The binder covers a largely nonpolar patch on an N-acetyltransferase from an unclassified Thermoplasma, where a helix and nearby strands present hydrophobic side chains inside an arginine-rich rim. All structures and outcomes here are computed, and none has been confirmed by experiment.

Target sequence: MNIRSSRMDLELEEPIDIQYADAIAELANDRTLVRNIGSHSFPYPYTREDAVFFIEAQRSFGKEVFRVDFLIKFKGMPAGVIGLSEINNTDRNAHVGYWLGKKFRGRGIATEALRLTVNYSKDMKIHRLYSSVVEFNYPSMIVLMRNGFSIEGREEDAIRIGNRYYDFIKFARLNR

Starting minibinder, 65 residues: MYNDITKEDIRELLVSLLIYDGILNFDKDKLRKMKKEQREYSISEGWSPETIKKIDDVFDELIAL

Predicted complex (target, then binder):
């Protein structure tokens, strides 16, 4: 499946082809991503084996899809990943998350990728999208707000990075 | 870098954060602390001077209210 933007040379590819494992590893092997993502489970260093594991990870139980990940391609180049996780088909909600390689940030790519993903989530009958952003990651919060997400919470001292604690800002969007 | 971020984006974000936190009178000492911490983070991450200035300017606008 390929979802193409009508606004820029951007497409989302799912499933992610294994041929992109090296490109994903190169983009993701960035110390700043670990801090900005706000997850200690995101590897650093990020290796090809980490990319293969991510690409091949189980995303459904039978016909129940619980995760969808898109490769973001800008002008045909792998630029990052955007995905839906924790898909709950009973309550019709899902988590959304993304990351971009450093050279692709600040170019409107994440804003457009999220717009396409929000539209895709409506096709999946998802009612509620949610995301958490580390309090210093203003660019990601702005991308969410540009796409109709609103602040719904603050988790104080939710992550420790080095010797300092940071809050998560909780966002949500309701589809209709 | 982040040169595609506008002052209007930053203003909307900061106002939303302050309203959500229940800061009805825009505590100027909290705003000054937020400005300092965000400036230090943005510099350490290599954000463009133009983007850092946009953020600083919006904080200064809010502090001046």
């Amino acid at each position: 499946m390929n979802i193409r933007s009508s606004r820029m040379d951007l497409e989302l590819e799912e499933p992610i082809d294994i041929q992109y494992a090296d490109a994903i590893a190169e983009l993701a092997n960035d110390r700043t991503l670990v801090r900005n993502i706000g997850s200690h489970s995101f590897p650093y260093p990020y290796t090809r084996e980490d990319a293969v594991f991510f690409i091949e990870a189980q995303r459904s139980f039978g016909k129940e899809v619980f995760r969808v990940d898109f490769l973001i391609k800008f002008k045909g180049m792998p630029a990052g990943v955007i995905g839906l996780s924790e898909i709950n088909n009973t309550d019709r909600n899902a988590h959304v998350g993304y990351w971009l390689g450093k050279k692709f940030r600040g170019r409107g790519i994440a804003t457009e990728a999220l717009r396409l993903t929000v539209n895709y989530s409506k096709d999946m009958k998802i009612h509620r999208l949610y995301s958490s952003v580390v309090e210093f990651n203003y660019p990601s919060m702005i991308v969410l707000m540009r796409n109709g997400f609103s602040i719904e919470g603050r988790e104080e001292d939710a992550i420790r990075i080095g010797n300092r604690y940071y809050d998560f800002i909780k966002f949500a969007r309701l589809n209709r | 870098m982040y040169n595609d971020i506008t002052k209007e984006d930053i203003r909307e974000l900061l106002v939303s954060l302050l309203i959500y936190d229940g800061i009805l009178n825009f505590d100027k000492d909290k705003l000054r602390k937020m400005k300092k911490e965000q400036r230090e983070y943005s510099i350490s991450e290599g954000w463009s001077p133009e983007t850092i200035k946009k953020i600083d300017d919006v904080f200064d606008e809010l502090i001046a209210l």

Against the target, the p.Leu13His/p.Leu17Lys variant is predicted to perform far worse than the starting design, which remains the incumbent. In the binder's first helix, Leu13 nestles among target Tyr138, Met141, Ile142 and Met145, while Leu17 meets target Ile151 and Ile169. The variant cannot be placed reliably, plausibly because burying polar side chains on this greasy surface is costly.

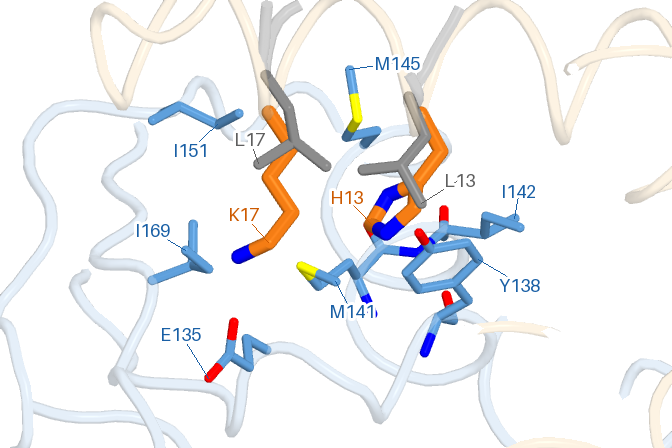
The p.Leu13His/p.Leu17Lys variant is overlaid on the incumbent's pose, with old side chains gray, new ones orange, and target residues including Tyr138, Met141 and Ile151 blue. Each close-up shows one of several predicted models, with close polar atoms joined by dashes; the discussion ignores those that don't recur across predictions.

Given p.Leu14His/p.Tyr20Phe, the model expects greatly diminished binding. Binder Leu14 rests against target Tyr138, and Tyr20, in the following loop, lies along target Ile151 to Gly153 and hydrogen bonds to the Glu152 backbone. Histidine adds polarity and phenylalanine removes a hydroxyl, but no dependable complex emerges to separate their effects.

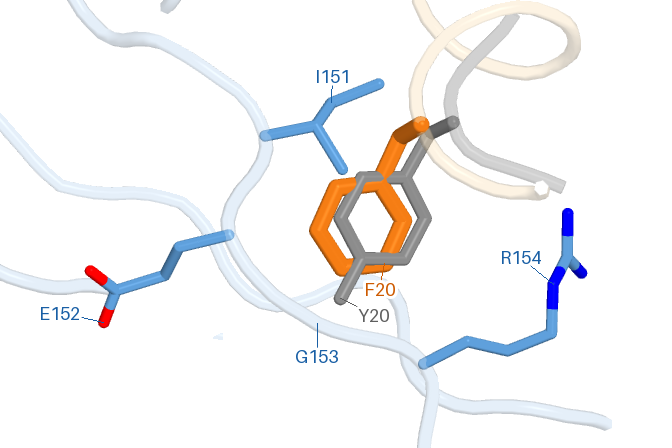
The p.Tyr20Phe mutation is shown beside target Ile151, Glu152 and Gly153.

In this model, p.Leu17Ile/p.Gln38Met appears to leave the binder no better or worse at binding the target. Binder Ile17 keeps target Ile151 but loses Ile169. In the second helix, Met38 trades glutamine's hydrogen bond to the target Phe136 backbone for packing against that residue, and still touches target Tyr138. Gains and losses may cancel, and neither mutation is kept.

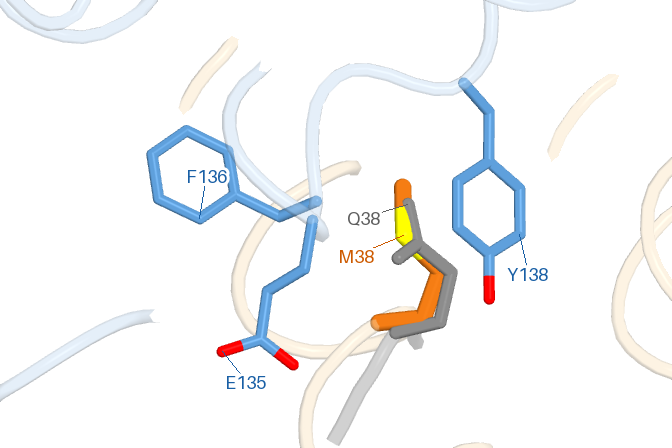
The p.Gln38Met mutation is shown with target Phe136 and Tyr138.

According to the prediction, the p.Leu17Tyr/p.Tyr20Leu/p.Gln38Met variant binds far worse than the incumbent, and its position on the target is uncertain. Met38 is tolerated in the previous design, so suspicion falls on the others. Binder Tyr17 may crowd target Ile151 and Ile169, while the Leu20 side chain cannot hydrogen bond to target Glu152.

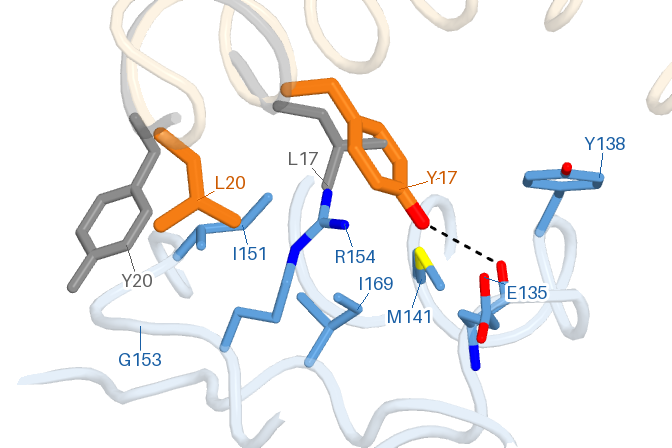
The p.Leu17Tyr/p.Tyr20Leu mutations appear near target Ile151, Arg154 and Ile169.

In the presence of p.Asp4Gly/p.Glu45Lys, predicted binding appears unaffected, and the incumbent stays. Binder Asp4, in the opening loop, gives up its salt bridge to target Arg146 and its contacts with target Gly106 and Gly108, leaving its backbone hydrogen bond to Arg146. Binder position 45 swaps a salt bridge with target Arg35 for a hydrogen bond to that residue's backbone. These rim charges seem dispensable, though new packing elsewhere may compensate.

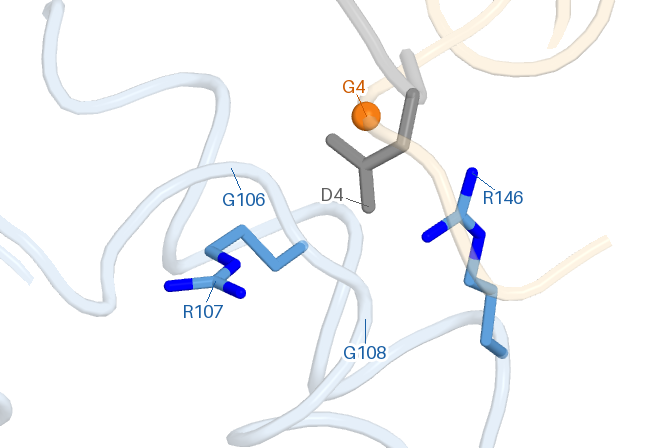
The p.Asp4Gly mutation is shown with target Gly106, Gly108 and Arg146.

Against the target, the p.Leu14Ile/p.Gln38Ile/p.Tyr41Arg variant is predicted to perform on par with the incumbent and is not carried forward. Binder Ile14 only grazes target Tyr138, while Ile38 sits against it. Binder Arg41 keeps tyrosine's contact with target Phe136 and hydrogen bonds to target Tyr166 instead of Asn36. It also brings positive charge close to target Arg35, which could offset a gain elsewhere.

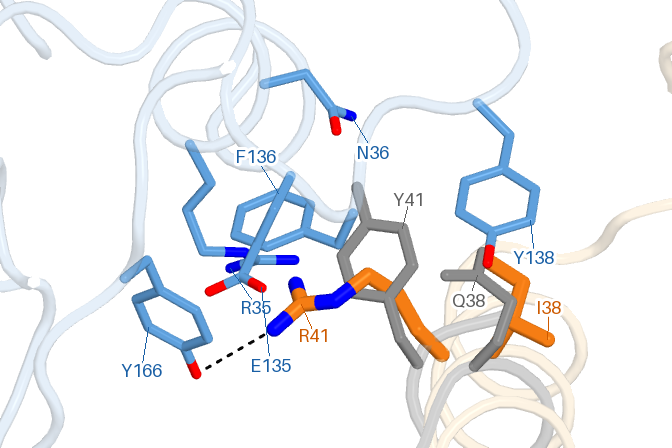
The p.Gln38Ile/p.Tyr41Arg mutations appear with target Arg35, Phe136, Tyr138 and Tyr166.

Given p.Leu14Ala/p.Glu37Asp/p.Gln38Val, the model expects sharply diminished binding and settles on no clear arrangement. Every mutation shortens a side chain. Binder positions 14 and 38 may then cover target Tyr138 poorly, and Asp37 may fall short of the salt bridge that glutamate makes with target Arg164.

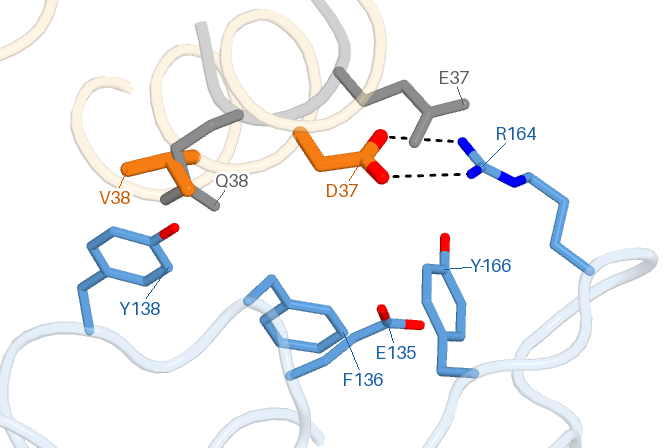
The p.Glu37Asp/p.Gln38Val mutations appear with target Phe136, Tyr138 and Arg164.

In this model, p.Asp9Lys/p.Leu14Phe/p.Leu17Arg appears to leave the binder much worse at binding, without a trustworthy placement. The old contacts suggest several causes. Binder Lys9 puts a like charge where aspartate pairs with target Arg146, Phe14 adds bulk beside target Tyr138, and Arg17 carries charge onto target Ile151 and Ile169.

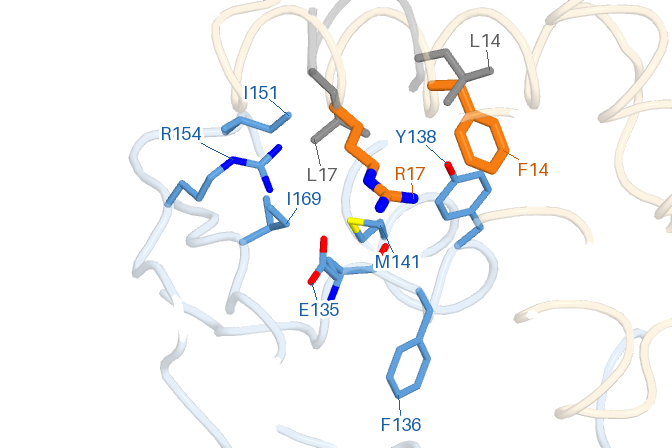
The p.Leu14Phe/p.Leu17Arg mutations are overlaid on the incumbent's pose near target Tyr138, Ile151 and Ile169.

According to the prediction, the p.Leu13Ile/p.Gln38Leu variant binds worse than the incumbent, and its contacts cannot be read with confidence. Isoleucine branches closer to the backbone than leucine, so binder position 13 may fit less well between target Tyr138 and Met145 despite staying hydrophobic. Binder Leu38 could also contribute.

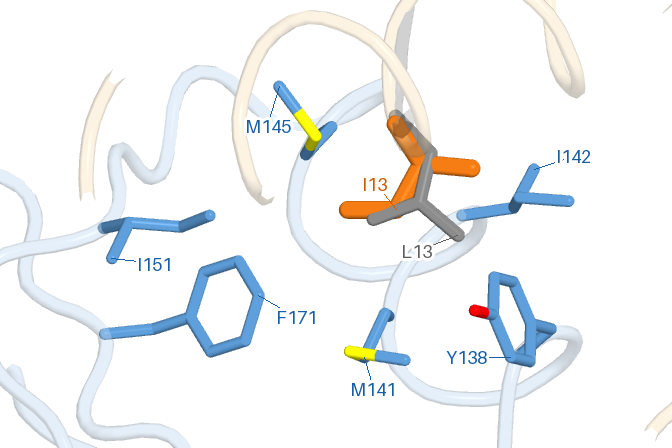
The p.Leu13Ile mutation is shown among target Tyr138, Met141, Ile142 and Met145.

In the presence of p.Gln38Ile/p.Ser44Ala/p.Phe59Tyr, predicted binding appears enhanced, and this design becomes the incumbent. Binder Ile38 replaces glutamine's hydrogen bond with nonpolar contact across target Phe136 and Tyr138. In the third helix, Tyr59 hydrogen bonds to target Tyr138, which phenylalanine hardly reaches. Binder position 44 goes from brushing target Arg35 to no lasting contact. A better enclosure of target Tyr138 is the likely gain, though no mutation is tested alone.

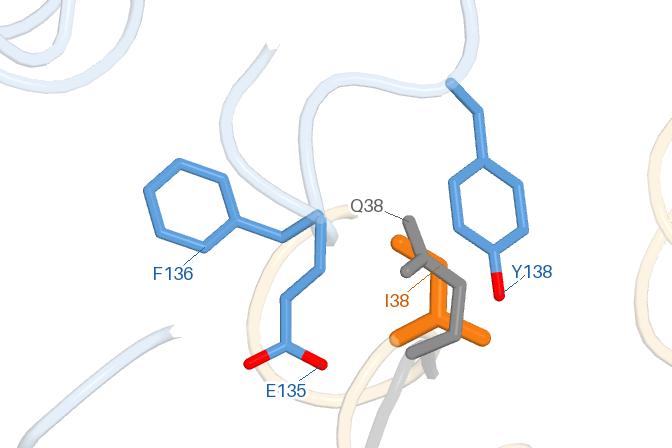
The p.Gln38Ile mutation is shown with target Glu135, Phe136 and Tyr138.

Against the target, the p.Leu13Ile/p.Leu14Phe variant is predicted to perform far worse than the new incumbent. Both binder leucines touch target Tyr138, and their replacements yield no credible complex. Each mutation also appears in an earlier losing design, suggesting that shape matters here as well as hydrophobicity.

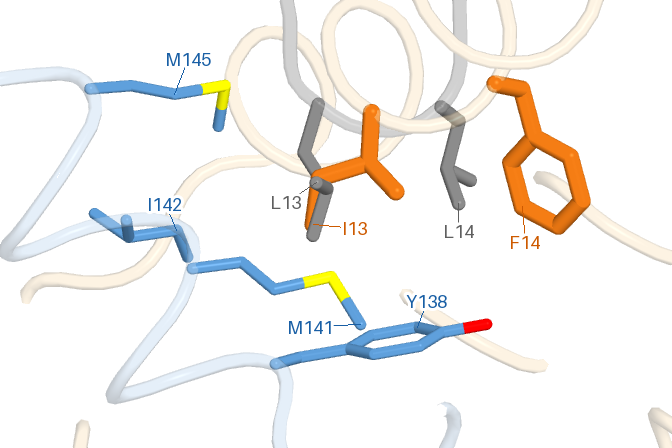
The p.Leu13Ile/p.Leu14Phe mutations appear with target Tyr138, Met141, Ile142 and Met145.

Given p.Met1Val/p.Leu13Tyr/p.Glu45Lys, the model expects greatly diminished binding and leaves the interface unresolved. In the incumbent, Met1 touches target Arg105 and Glu45 touches target Thr32. Since Lys45 is tolerated earlier, a likelier problem is forcing a large, hydroxyl-bearing ring into binder Leu13's place on the target helix, although Val1 is not ruled out.

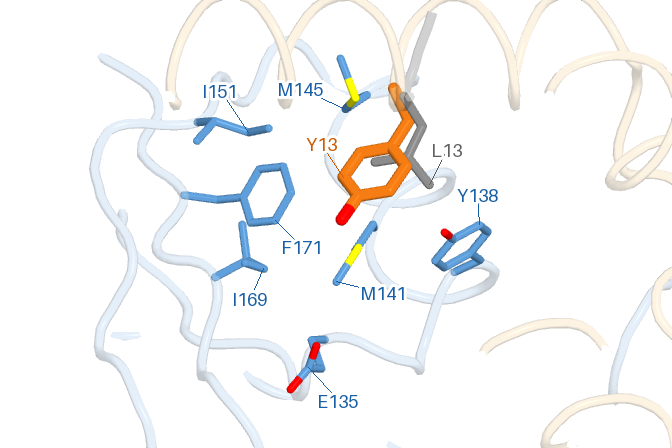
The p.Leu13Tyr mutation is shown among target Tyr138, Met141, Met145 and Ile151.

In this model, p.Leu14Ile/p.Tyr20Asp appears to leave the binder far better at binding the target, and both mutations join the incumbent. Neither new side chain holds a steady contact: position 14 releases target Tyr138, and position 20 leaves target Ile151 to Gly153. Binder Asp21 also loses its salt bridge to target Arg154, while Leu17 gains contact with target Tyr138. The first helix may seat better, but the contacts do not explain so large a gain.

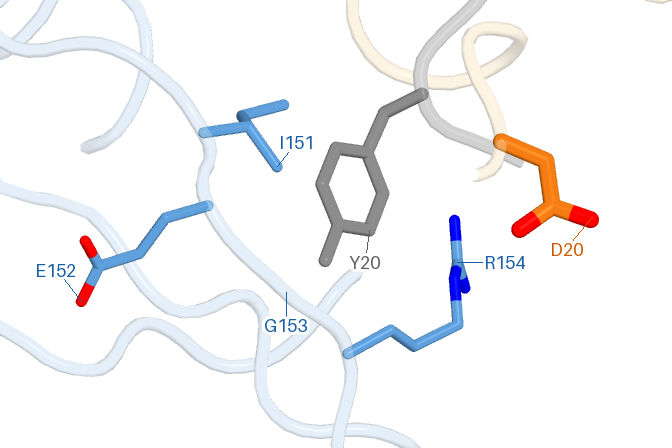
The p.Tyr20Asp mutation is shown with target Ile151, Glu152, Gly153 and Arg154.

According to the prediction, the p.Met1Ile/p.Leu17Ile/p.Tyr59Phe variant binds far worse than the incumbent. Binder Ile1 still touches target Arg105. Leu17 by now spans target Tyr138, Met141, Ile151 and Ile169, whereas Ile17 merely skims target Ile151 and Arg154, and Phe59 loses the hydrogen bond to target Tyr138. Ile17 is tolerated in an earlier design, so the missing hydroxyl, a greater reliance on Leu17, or both may be responsible.

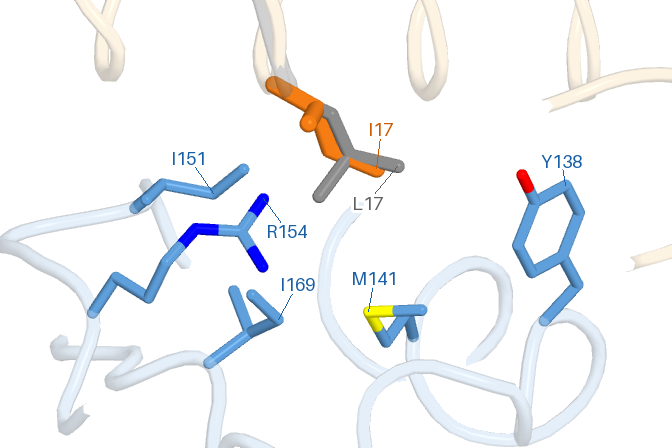
The p.Leu17Ile mutation is shown among target Tyr138, Met141, Ile151 and Ile169.

In the presence of p.Tyr41Ile/p.Tyr59Thr, predicted binding appears severely diminished, with no well-defined complex. Binder Tyr41 lies against target Arg35 and Phe136 and hydrogen bonds to target Asn36, a combination isoleucine cannot offer. Binder Thr59 retains a hydroxyl but is probably too short to reach target Tyr138.

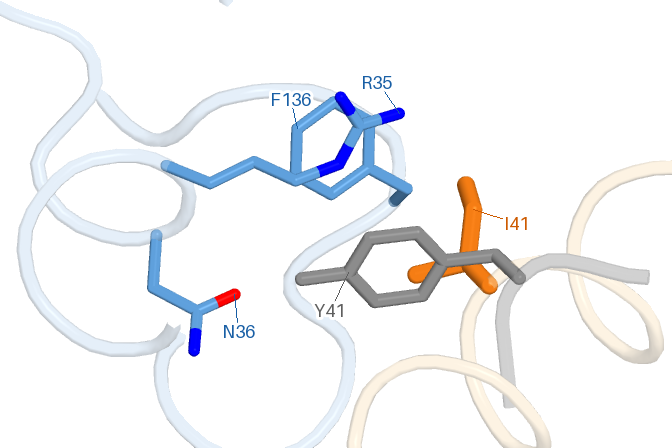
The p.Tyr41Ile mutation is overlaid on the incumbent's pose beside target Arg35, Asn36 and Phe136.

Against the target, the p.Met34Gly/p.Glu37Lys/p.Tyr41Phe variant is predicted to perform on par with the incumbent, which is retained. Binder position 34 scarcely meets the target either way. Lys37 gives up glutamate's salt bridge to target Arg164 but pairs with target Glu135, previously a like-charged neighbor. Binder Phe41 keeps the packing against target Arg35 and Phe136 without the Asn36 hydrogen bond, suggesting that this hydroxyl is expendable.

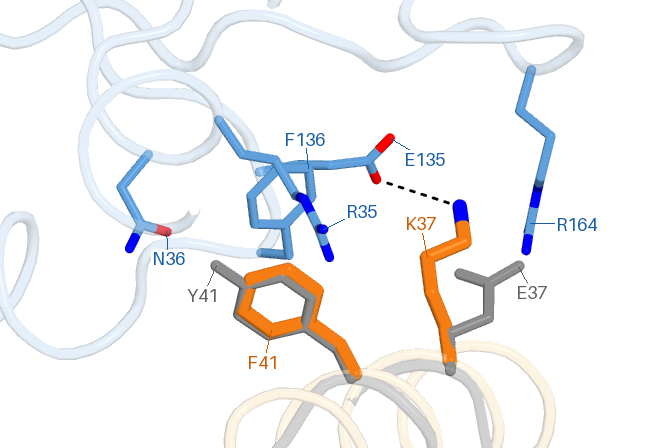
The p.Glu37Lys/p.Tyr41Phe mutations appear with target Arg35, Glu135, Phe136 and Arg164.

Given p.Tyr2His/p.Ile38Pro/p.Tyr59Ala, the model expects much weaker binding and cannot position the binder convincingly. Binder Tyr2 normally leans on target Arg105, Gly106 and Pro139, which histidine may cover less well. Proline probably distorts the binder's second helix beside target Phe136, and alanine cannot supply the hydrogen bond to target Tyr138.

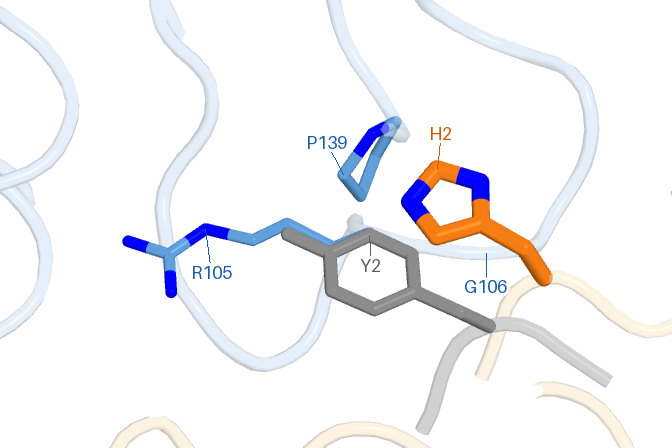
The p.Tyr2His mutation is shown with target Arg105, Gly106 and Pro139.

In this model, p.Tyr2Phe/p.Asp4Arg/p.Glu45Asp appears to leave the binder far worse at binding. Binder Phe2 loses tyrosine's packing and only brushes target Arg107. Arg4 retains just the backbone hydrogen bond to target Arg146, while Asp45 keeps target Thr32 and adds a hydrogen bond to target Asn36. Glycine at binder position 4 sheds the same contacts in a neutral design, so the cause may be the displaced Phe2 or added positive charge near the target's arginines.

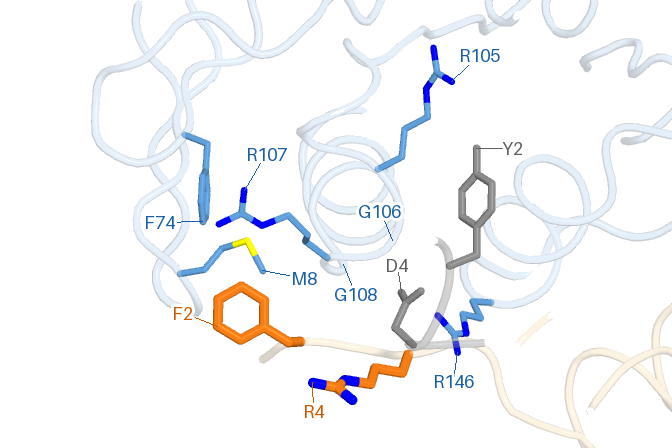
The p.Tyr2Phe/p.Asp4Arg mutations appear with target Arg105, Arg107 and Arg146.

The best design overall carries p.Leu14Ile/p.Tyr20Asp/p.Gln38Ile/p.Ser44Ala/p.Phe59Tyr. It is predicted to bind far better than the starting design, through a confidently modelled interface.

Final sequence: MYNDITKEDIRELIVSLLIDDGILNFDKDKLRKMKKEIREYSIAEGWSPETIKKIDDVYDELIAL

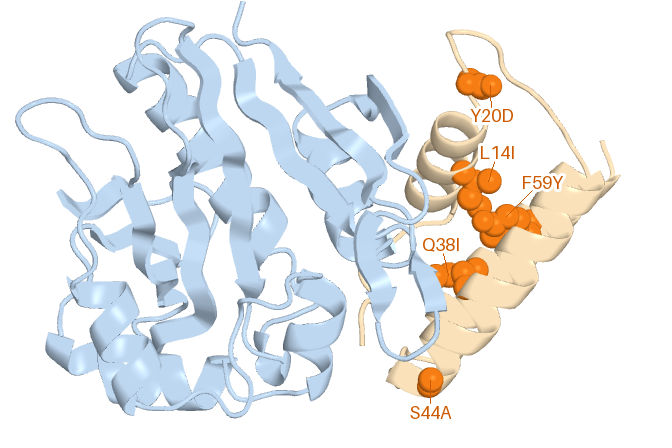
The final complex shows the target in pale blue and the binder in pale orange, with side chains that differ from the start as orange spheres.

The predictions favor a binder that surrounds target Tyr138 and covers the hydrophobic surface beside it. That means leucines at binder positions 13 and 17, isoleucine at 38 against target Phe136 and Tyr138, and tyrosine at 59 to supply a hydrogen bond. Binder Ile14 and Asp20 are favored as a pair, despite making no steady contact. At the edges, the predictions support keeping binder Tyr2 and a large side chain at 41 that reaches target Phe136, while charges at binder positions 37 and 45 seem adaptable. Because the mutations come in groups, these preferences remain inferences. Designs fare poorly in the model when they put polar, charged or aromatic residues at 13 or 17, isoleucine at 13, rings at 14, proline at 38, shorter side chains at 59, or positive charge at 4 or 9 near target Arg146.